A tyrosine on a strand of the target, a DUF3081 domain-containing protein from Gammaproteobacteria, lay at the center of the site, where the third and fourth helices of an 84-residue minibinder both met it. All structures described here, and all gains, losses and ties, were computed rather than measured.

Target sequence: MKNDIEQMKILHVYESIMEHGTPTEFGKIYEGIEAYSDYDGYSVYLRGNGVELSIGFHNTYNLDYQQEHQKEAFLKKIDAILAKE

Starting binder sequence: SLARKYIREMVEFIRELLEKYGGPGRRELLRMAEEILAAYERGEPKEVIKEKLRRLFRAFIEVAPEYGDKFLVILNMIVYALDN

The two are predicted to dock like this:
Amino acid sequence: MKNDIEQMKILHVYESIMEHGTPTEFGKIYEGIEAYSDYDGYSVYLRGNGVELSIGFHNTYNLDYQQEHQKEAFLKKIDAILAKE
Amino acid sequence: SLARKYIREMVEFIRELLEKYGGPGRRELLRMAEEILAAYERGEPKEVIKEKLRRLFRAFIEVAPEYGDKFLVILNMIVYALDN
């Protein structure tokens, strides 16, 4: 399994979005990435560019995307948000 | 260790909420958080620590739901650190 995304980085990005973002129907959005949570599943979600990433209990994650370039664009935005910290 | 660091941060976060808002509910949350740290320091299995964390989170959102998102991040950081 290729580890394209470090989970700790995702959690820090989630925090940044919740701190700096503006409200959406489900959570907050910052720099083109929306963050929201699911308390019943102990999970956090990030989505943007047609991509959705989740981190769930037991240190599991799921990255849902249709096109590779969408994933690449999403990950670049994640890195950009982390760099602004 | 990274797990110890985040567990201690969790305890301090709850202690600060208790100091600010008070109440027997938050005192119980602190007791539960302190037990998790103690269990970790005794070397109890990570699956025991994780179950205690689940129970604490469920109790936490009933007492202080306005801080649920912040606790959820801390929870997931601890789980990641326990597994890595």

That tyrosine was Y42. In the starting design, binder helix 3 lay against target Y39, Y42 and F57, while helix 4 shared those residues and also reached a target helix bearing M8, L11, Y14 and E15. Both chains had a phenylalanine at position 57.

## Candidate 1: F57R and L72I

Per the model, binding after F57R and L72I fell far below that of the starting design, the initial running best. Binder F57 and L72 had both rested against target Y39 and Y42, with L72 also reaching V44. The candidate could not be placed reliably, so its contacts were unknown. Either the new charge or the altered branching could have disrupted this hydrophobic cluster.

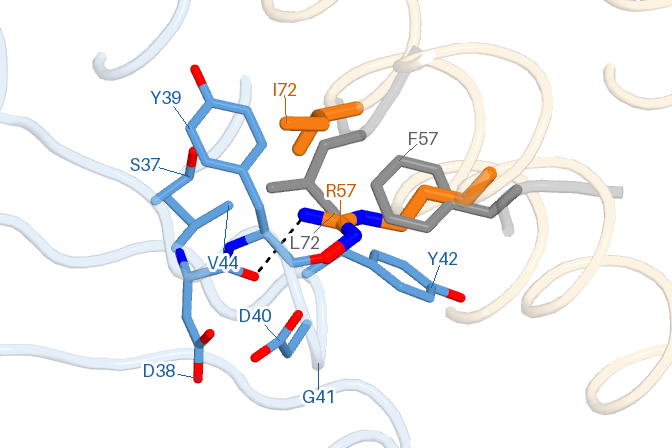
Binder F57R and L72I near target Y39, Y42 and V44, with old side chains gray, new ones orange and target residues blue. Each close-up shows one of several predicted models, with close polar atoms joined by dashes; some don't hold up in repeat predictions, and the text doesn't count them.

## Candidate 2: L72V

Our calculations indicated that L72V disfavored complex formation relative to the running best. Valine retained leucine's partners, target Y39, Y42 and V44, although binder D69 stopped packing against Y39. The shorter side chain probably filled the same space less completely.

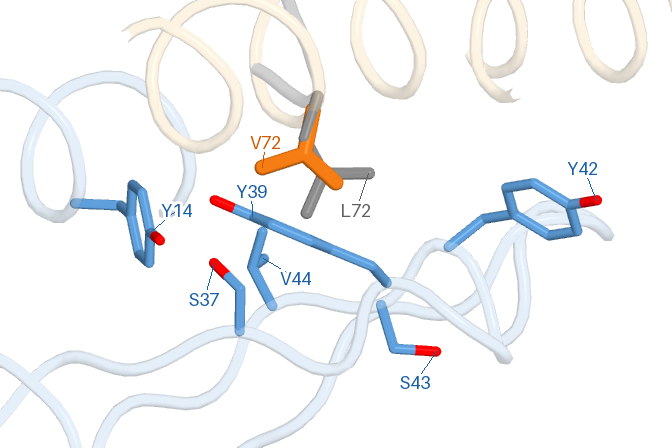
Binder L72V among target Y39, Y42 and V44.

## Candidate 3: F57D and D83E

With F57D and D83E in place, the binder was predicted to underperform the running best by a wide margin. Binder F57 had contacted target Y39 and Y42, and binder D83 target N59, but no dependable arrangement emerged afterward. Burying a carboxylate against the tyrosines was a plausible cause, though neither substitution was tested alone.

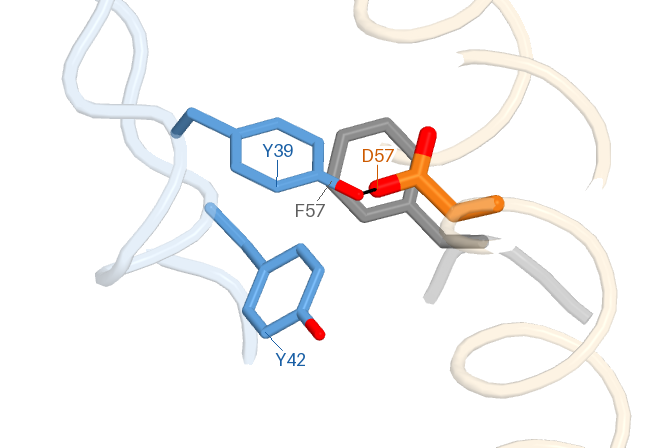
Binder F57D beside target Y39 and Y42.

## Candidate 4: L72Y

Introducing L72Y sharply lowered predicted binding relative to the running best. Leucine had fitted among target Y39, Y42 and V44, whereas tyrosine left the binder's placement uncertain. Together with the valine result, this suggested a space suited to leucine, with little room for a hydroxyl-bearing ring.

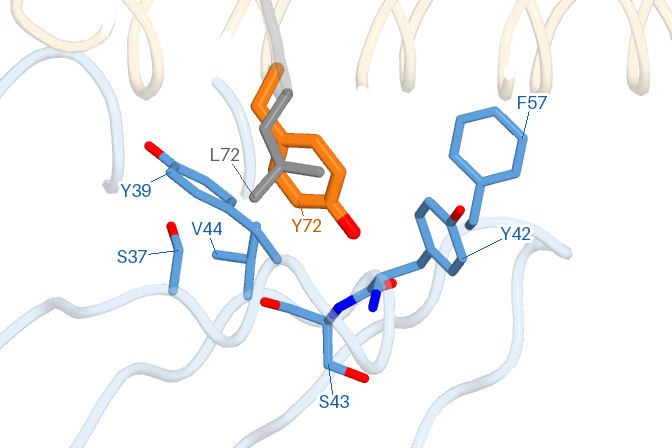
Binder L72Y with target Y39, Y42, V44 and F57.

## Candidate 5: Y6N

The binder with Y6N was a comparable predicted hit to the running best, which was retained. Y6, on helix 1, had leaned on target M8. Asparagine made no consistent target contact, and binder D69 lost its packing against target Y39. The contact from helix 1 therefore seemed dispensable.

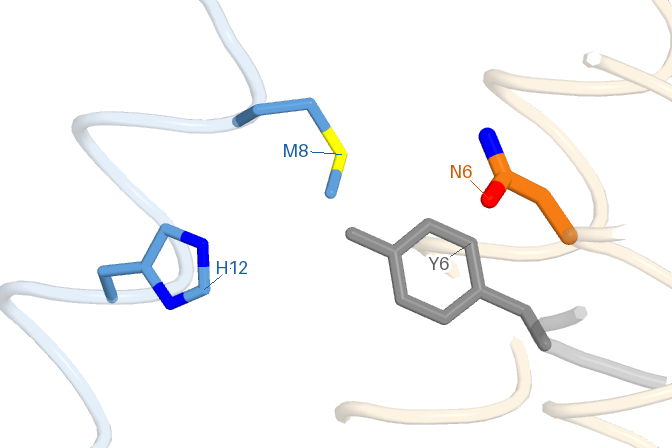
Binder Y6N near target M8 and H12.

## Candidate 6: G68Y

Against the running best, G68Y lost heavily on modelled binding. Glycine, on helix 4, had only grazed target Y39. Tyrosine hydrogen-bonded to target S37, but binder D69 lost its own bond to S37 and its backbone bond to Y39, and binder F57 separated from Y39. New links from binder D69 and K70 to target Y14 and E15, respectively, apparently could not offset that disruption.

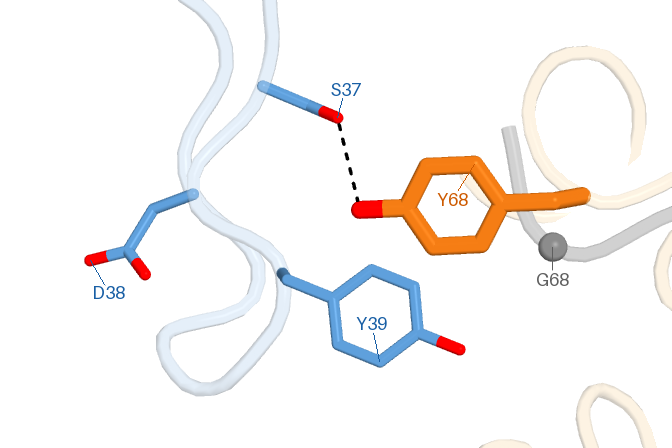
Binder G68Y beside target S37, D38 and Y39.

## Candidate 7: L75Y

Per the model, binding after L75Y moved steeply downward from the running best. Leucine, on helix 4, had lain against target Y42, and the candidate yielded no trustworthy complex. The larger ring may have crowded Y42, but there were no contacts to confirm this.

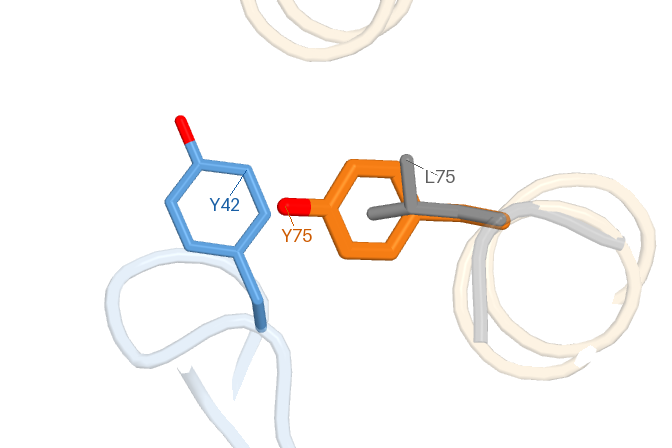
Binder L75Y next to target Y42.

## Candidate 8: R54M

Our calculations indicated that R54M was neutral toward complex formation, and the running best stood. At this helix 3 position, methionine packed against target Y42 and F57 just as arginine had. The long nonpolar portion of the side chain thus seemed more important than its charge.

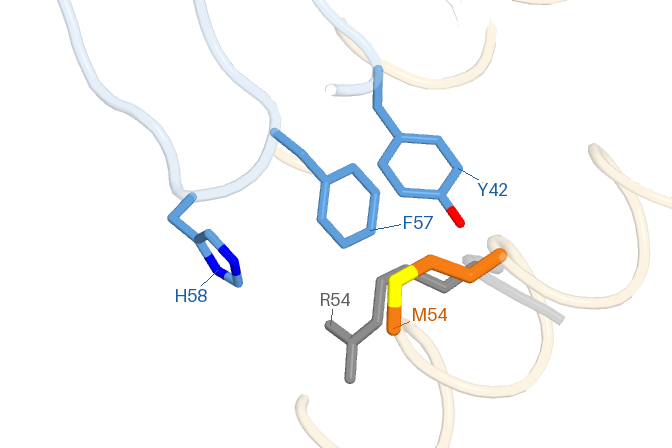
Binder R54M with target Y42, F57 and H58.

## Candidate 9: K50Y and R54K

With K50Y and R54K in place, the binder was predicted to outbind the running best, and both substitutions were carried forward. On helix 3, Y50 kept lysine's contact with target F57 and added H58, while K54 preserved arginine's packing against target Y42 and F57. Binder D83 switched from packing against target N59 to hydrogen-bonding with it, and binder D69 ceased packing against target Y39. Broader aromatic contact may have helped, but the substitutions were not separated.

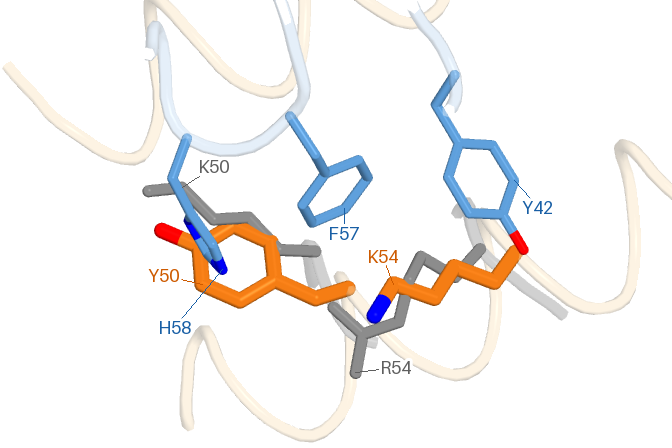
Binder K50Y and R54K facing target Y42, F57 and H58.

## Candidate 10: P65I and D83T

Introducing P65I and D83T left predicted binding level with the running best, and neither was kept. Binder loop position 65 only brushed target Y39 with either side chain. Near the end of helix 4, threonine replaced aspartate's hydrogen bonds to target H58 and N59 with packing against N59, while binder M77 gained contact with target H12. Those bonds seemed replaceable, unless opposing effects had cancelled.

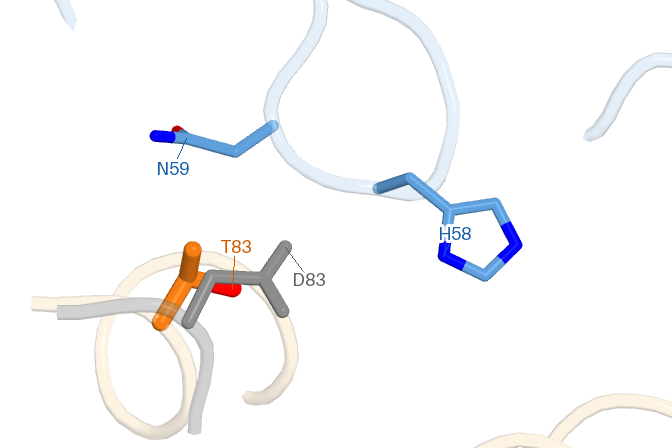
Binder D83T near target H58 and N59.

## Candidate 11: D69F

The binder with D69F was a stronger predicted hit than the running best and replaced it. Aspartate, on helix 4, had touched target M18 and hydrogen-bonded to S37 and Y39. Phenylalanine gave up the side-chain bonds, kept the backbone bond to Y39, and spread across target Y14, E15, M18 and E19. Binder K70 gained a salt bridge to E19, while binder M77 left target L11. Covering nonpolar surface and removing a negative charge near the glutamates probably outweighed the losses.

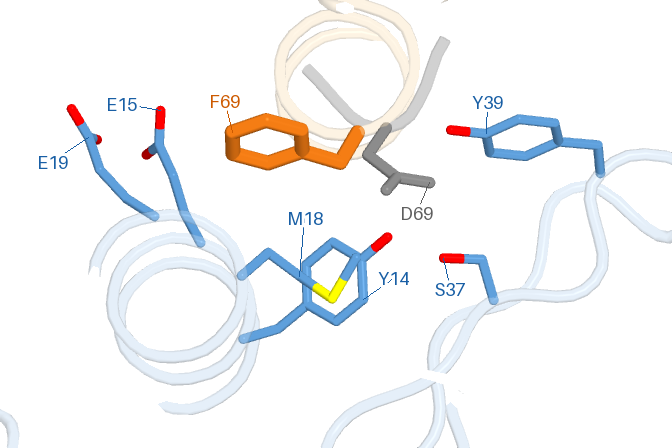
Binder D69F with target Y14, E15, M18, E19, S37 and Y39.

## Candidate 12: N76W and Y80S

Against the running best, N76W with Y80S lost by a large margin on computed binding. On helix 4, tryptophan retained asparagine's contact with target L11 and its bond to the Y42 backbone, adding packing against target S43, V44, I55 and F57 and hydrogen bonds involving G56 and N59. Serine, however, scarcely reached N59, where tyrosine had covered target Q7, M8 and N59. Binder F69 also moved from target M18 and E19 toward L11 and V44. Either tryptophan's bulk or the missing tyrosine could have been responsible.

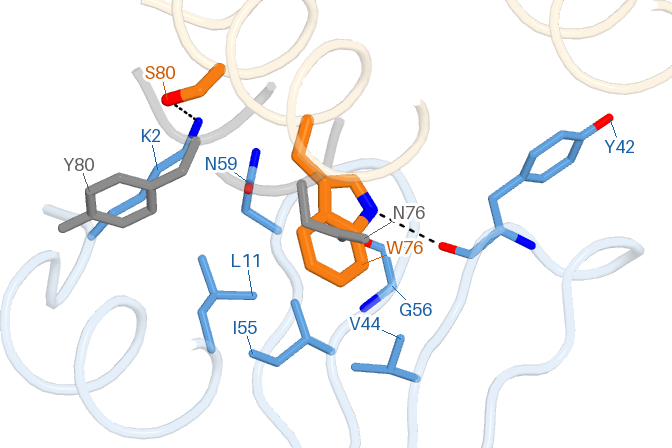
Binder N76W and Y80S among target L11, Y42, V44, I55, G56 and N59.

## Candidate 13: G68A

Per the model, binding after G68A dropped far below the running best. Glycine had skimmed target Y39, whereas alanine lightly touched Y14 and S37, and the whole binder shifted. Despite some new packing elsewhere, binder Y6, F57 and F69 lost target M8, Y39 and M18, respectively. Since both alanine and tyrosine were costly here, close approach to the target probably depended on having no side chain.

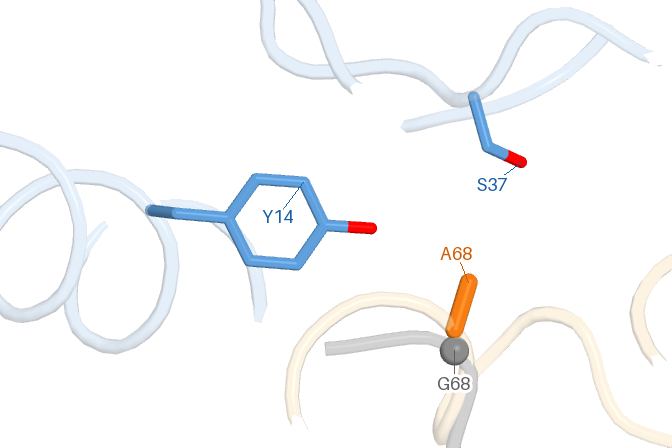
Binder G68A near target Y14 and S37, with the old binder superimposed on the new pose.

## Candidate 14: N76L

Our calculations indicated that N76L favored complex formation, and this candidate became the running best. Leucine surrendered asparagine's hydrogen bond to the target Y42 backbone but kept L11 and added V44. Binder V79 gained target H58, while binder V73 and L75 lost target E15 and Y42, respectively. A nonpolar side chain of similar size apparently suited the space between L11 and V44 better than an amide, which is costly to remove from water.

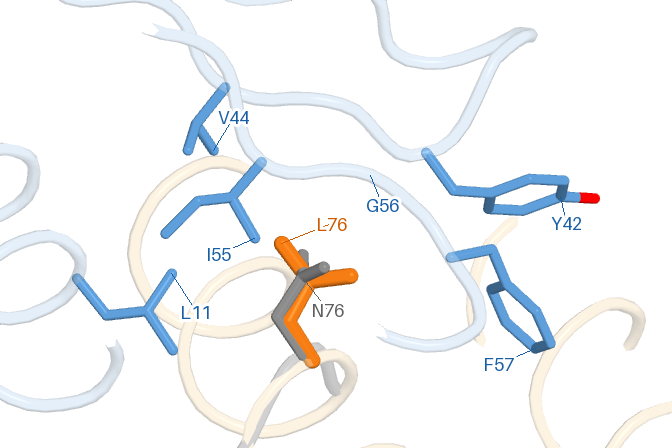
Binder N76L with target L11, Y42 and V44.

## Candidate 15: F69D

With F69D in place, the modelled binder appeared to underperform the running best. Restoring aspartate recovered the side-chain bonds to target S37 and Y39 but removed the ring's packing along Y14, E15, M18 and E19. Binder K70 also lost its salt bridges to E15 and E19. This reversal supported the preference for phenylalanine, now with L76 present.

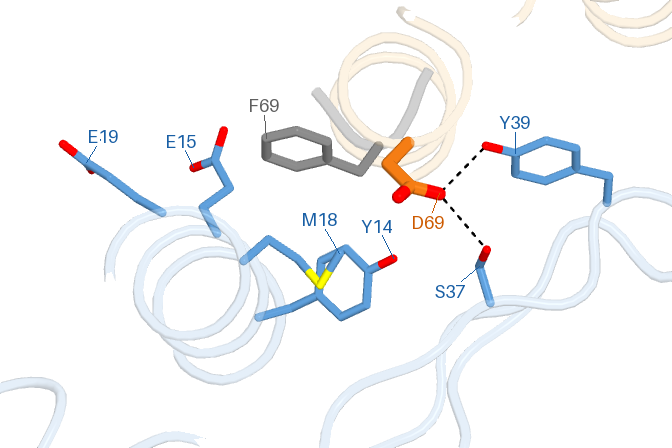
Binder F69D near target Y14, E15, M18, E19, S37 and Y39.

## Candidate 16: K54G

Introducing K54G lowered predicted binding relative to the running best. Lysine had lain across target Y42 and F57, whereas glycine hardly reached Y42. Binder Y50 and V79 also lost target H58, although binder Y80 gained contacts with target L11 and G56. Arginine, methionine and lysine had all supplied a long packing surface, and its removal, perhaps with a less stable helix, likely explained the decline.

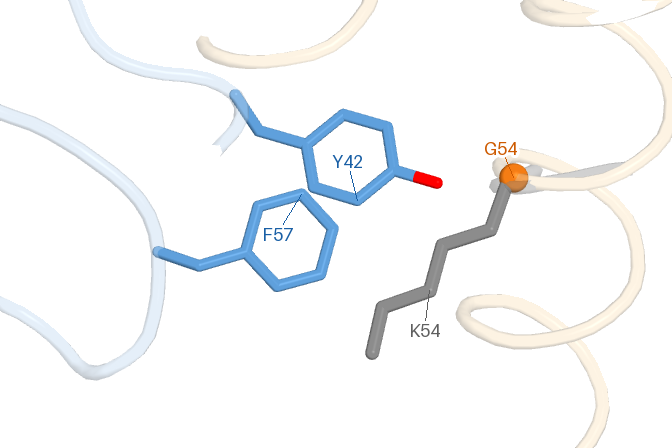
Binder K54G beside target Y42 and F57.

## Candidate 17: D83P

The binder with D83P was computed to be a comparable hit to the running best and was not adopted. Proline lost aspartate's hydrogen bond to target H58 and found no lasting partner. Among other rearrangements, binder K54 bonded to H58 and binder F69 left target E15. Proline was probably tolerated because it sat at the end of the helix.

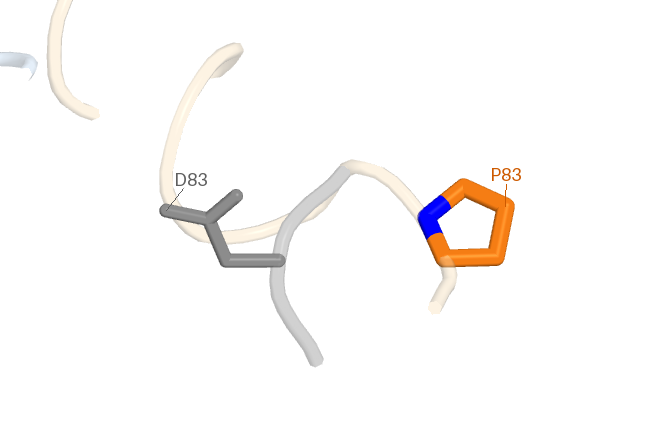
Binder D83P, with the old binder superimposed on the new pose and no target residue close enough to draw.

## Final design and target preferences

The best design was candidate 14, which carried K50Y, R54K, D69F and N76L. It was predicted to bind far better than the starting design, with a confidently modelled interface.

Final binder sequence: SLARKYIREMVEFIRELLEKYGGPGRRELLRMAEEILAAYERGEPKEVIYEKLKRLFRAFIEVAPEYGFKFLVILLMIVYALDN

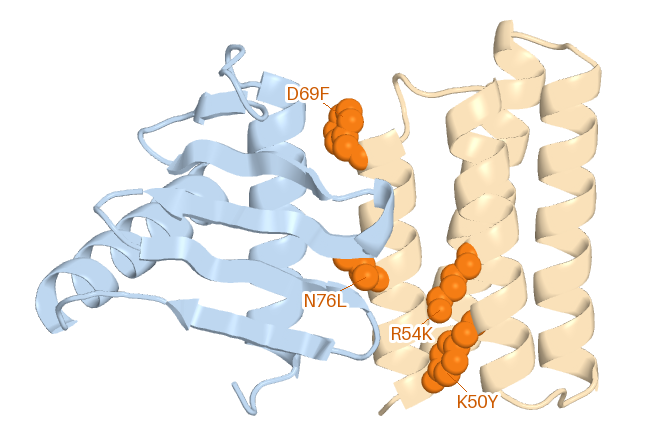
The final complex, with the target pale blue, the binder pale orange and side chains differing from the start as orange spheres.

The predictions favored a closely fitted hydrophobic core, with binder F57 and L72 against target Y39 and Y42, and leucine at binder position 76 against target L11 and V44. On one flank, they favored phenylalanine at position 69 over target Y14 and M18, with binder K70 paired to target E15 and E19. On the other, they favored a long side chain at position 54 across target Y42 and F57, with Y50 and K54 beneficial as a pair. Binder Y80 covered target D4, Q7 and M8, although its contribution, like that of binder F57, was never isolated. Binder positions 6, 65 and 83 tolerated the substitutions tried.

The predictions argued against adding a side chain at binder G68, placing tyrosine at 72 or 75, shortening 72 or stripping 54 to glycine. With less certainty, they also argued against a charge at binder position 57, and against either half of the costly pairing of tryptophan at 76 with serine at 80.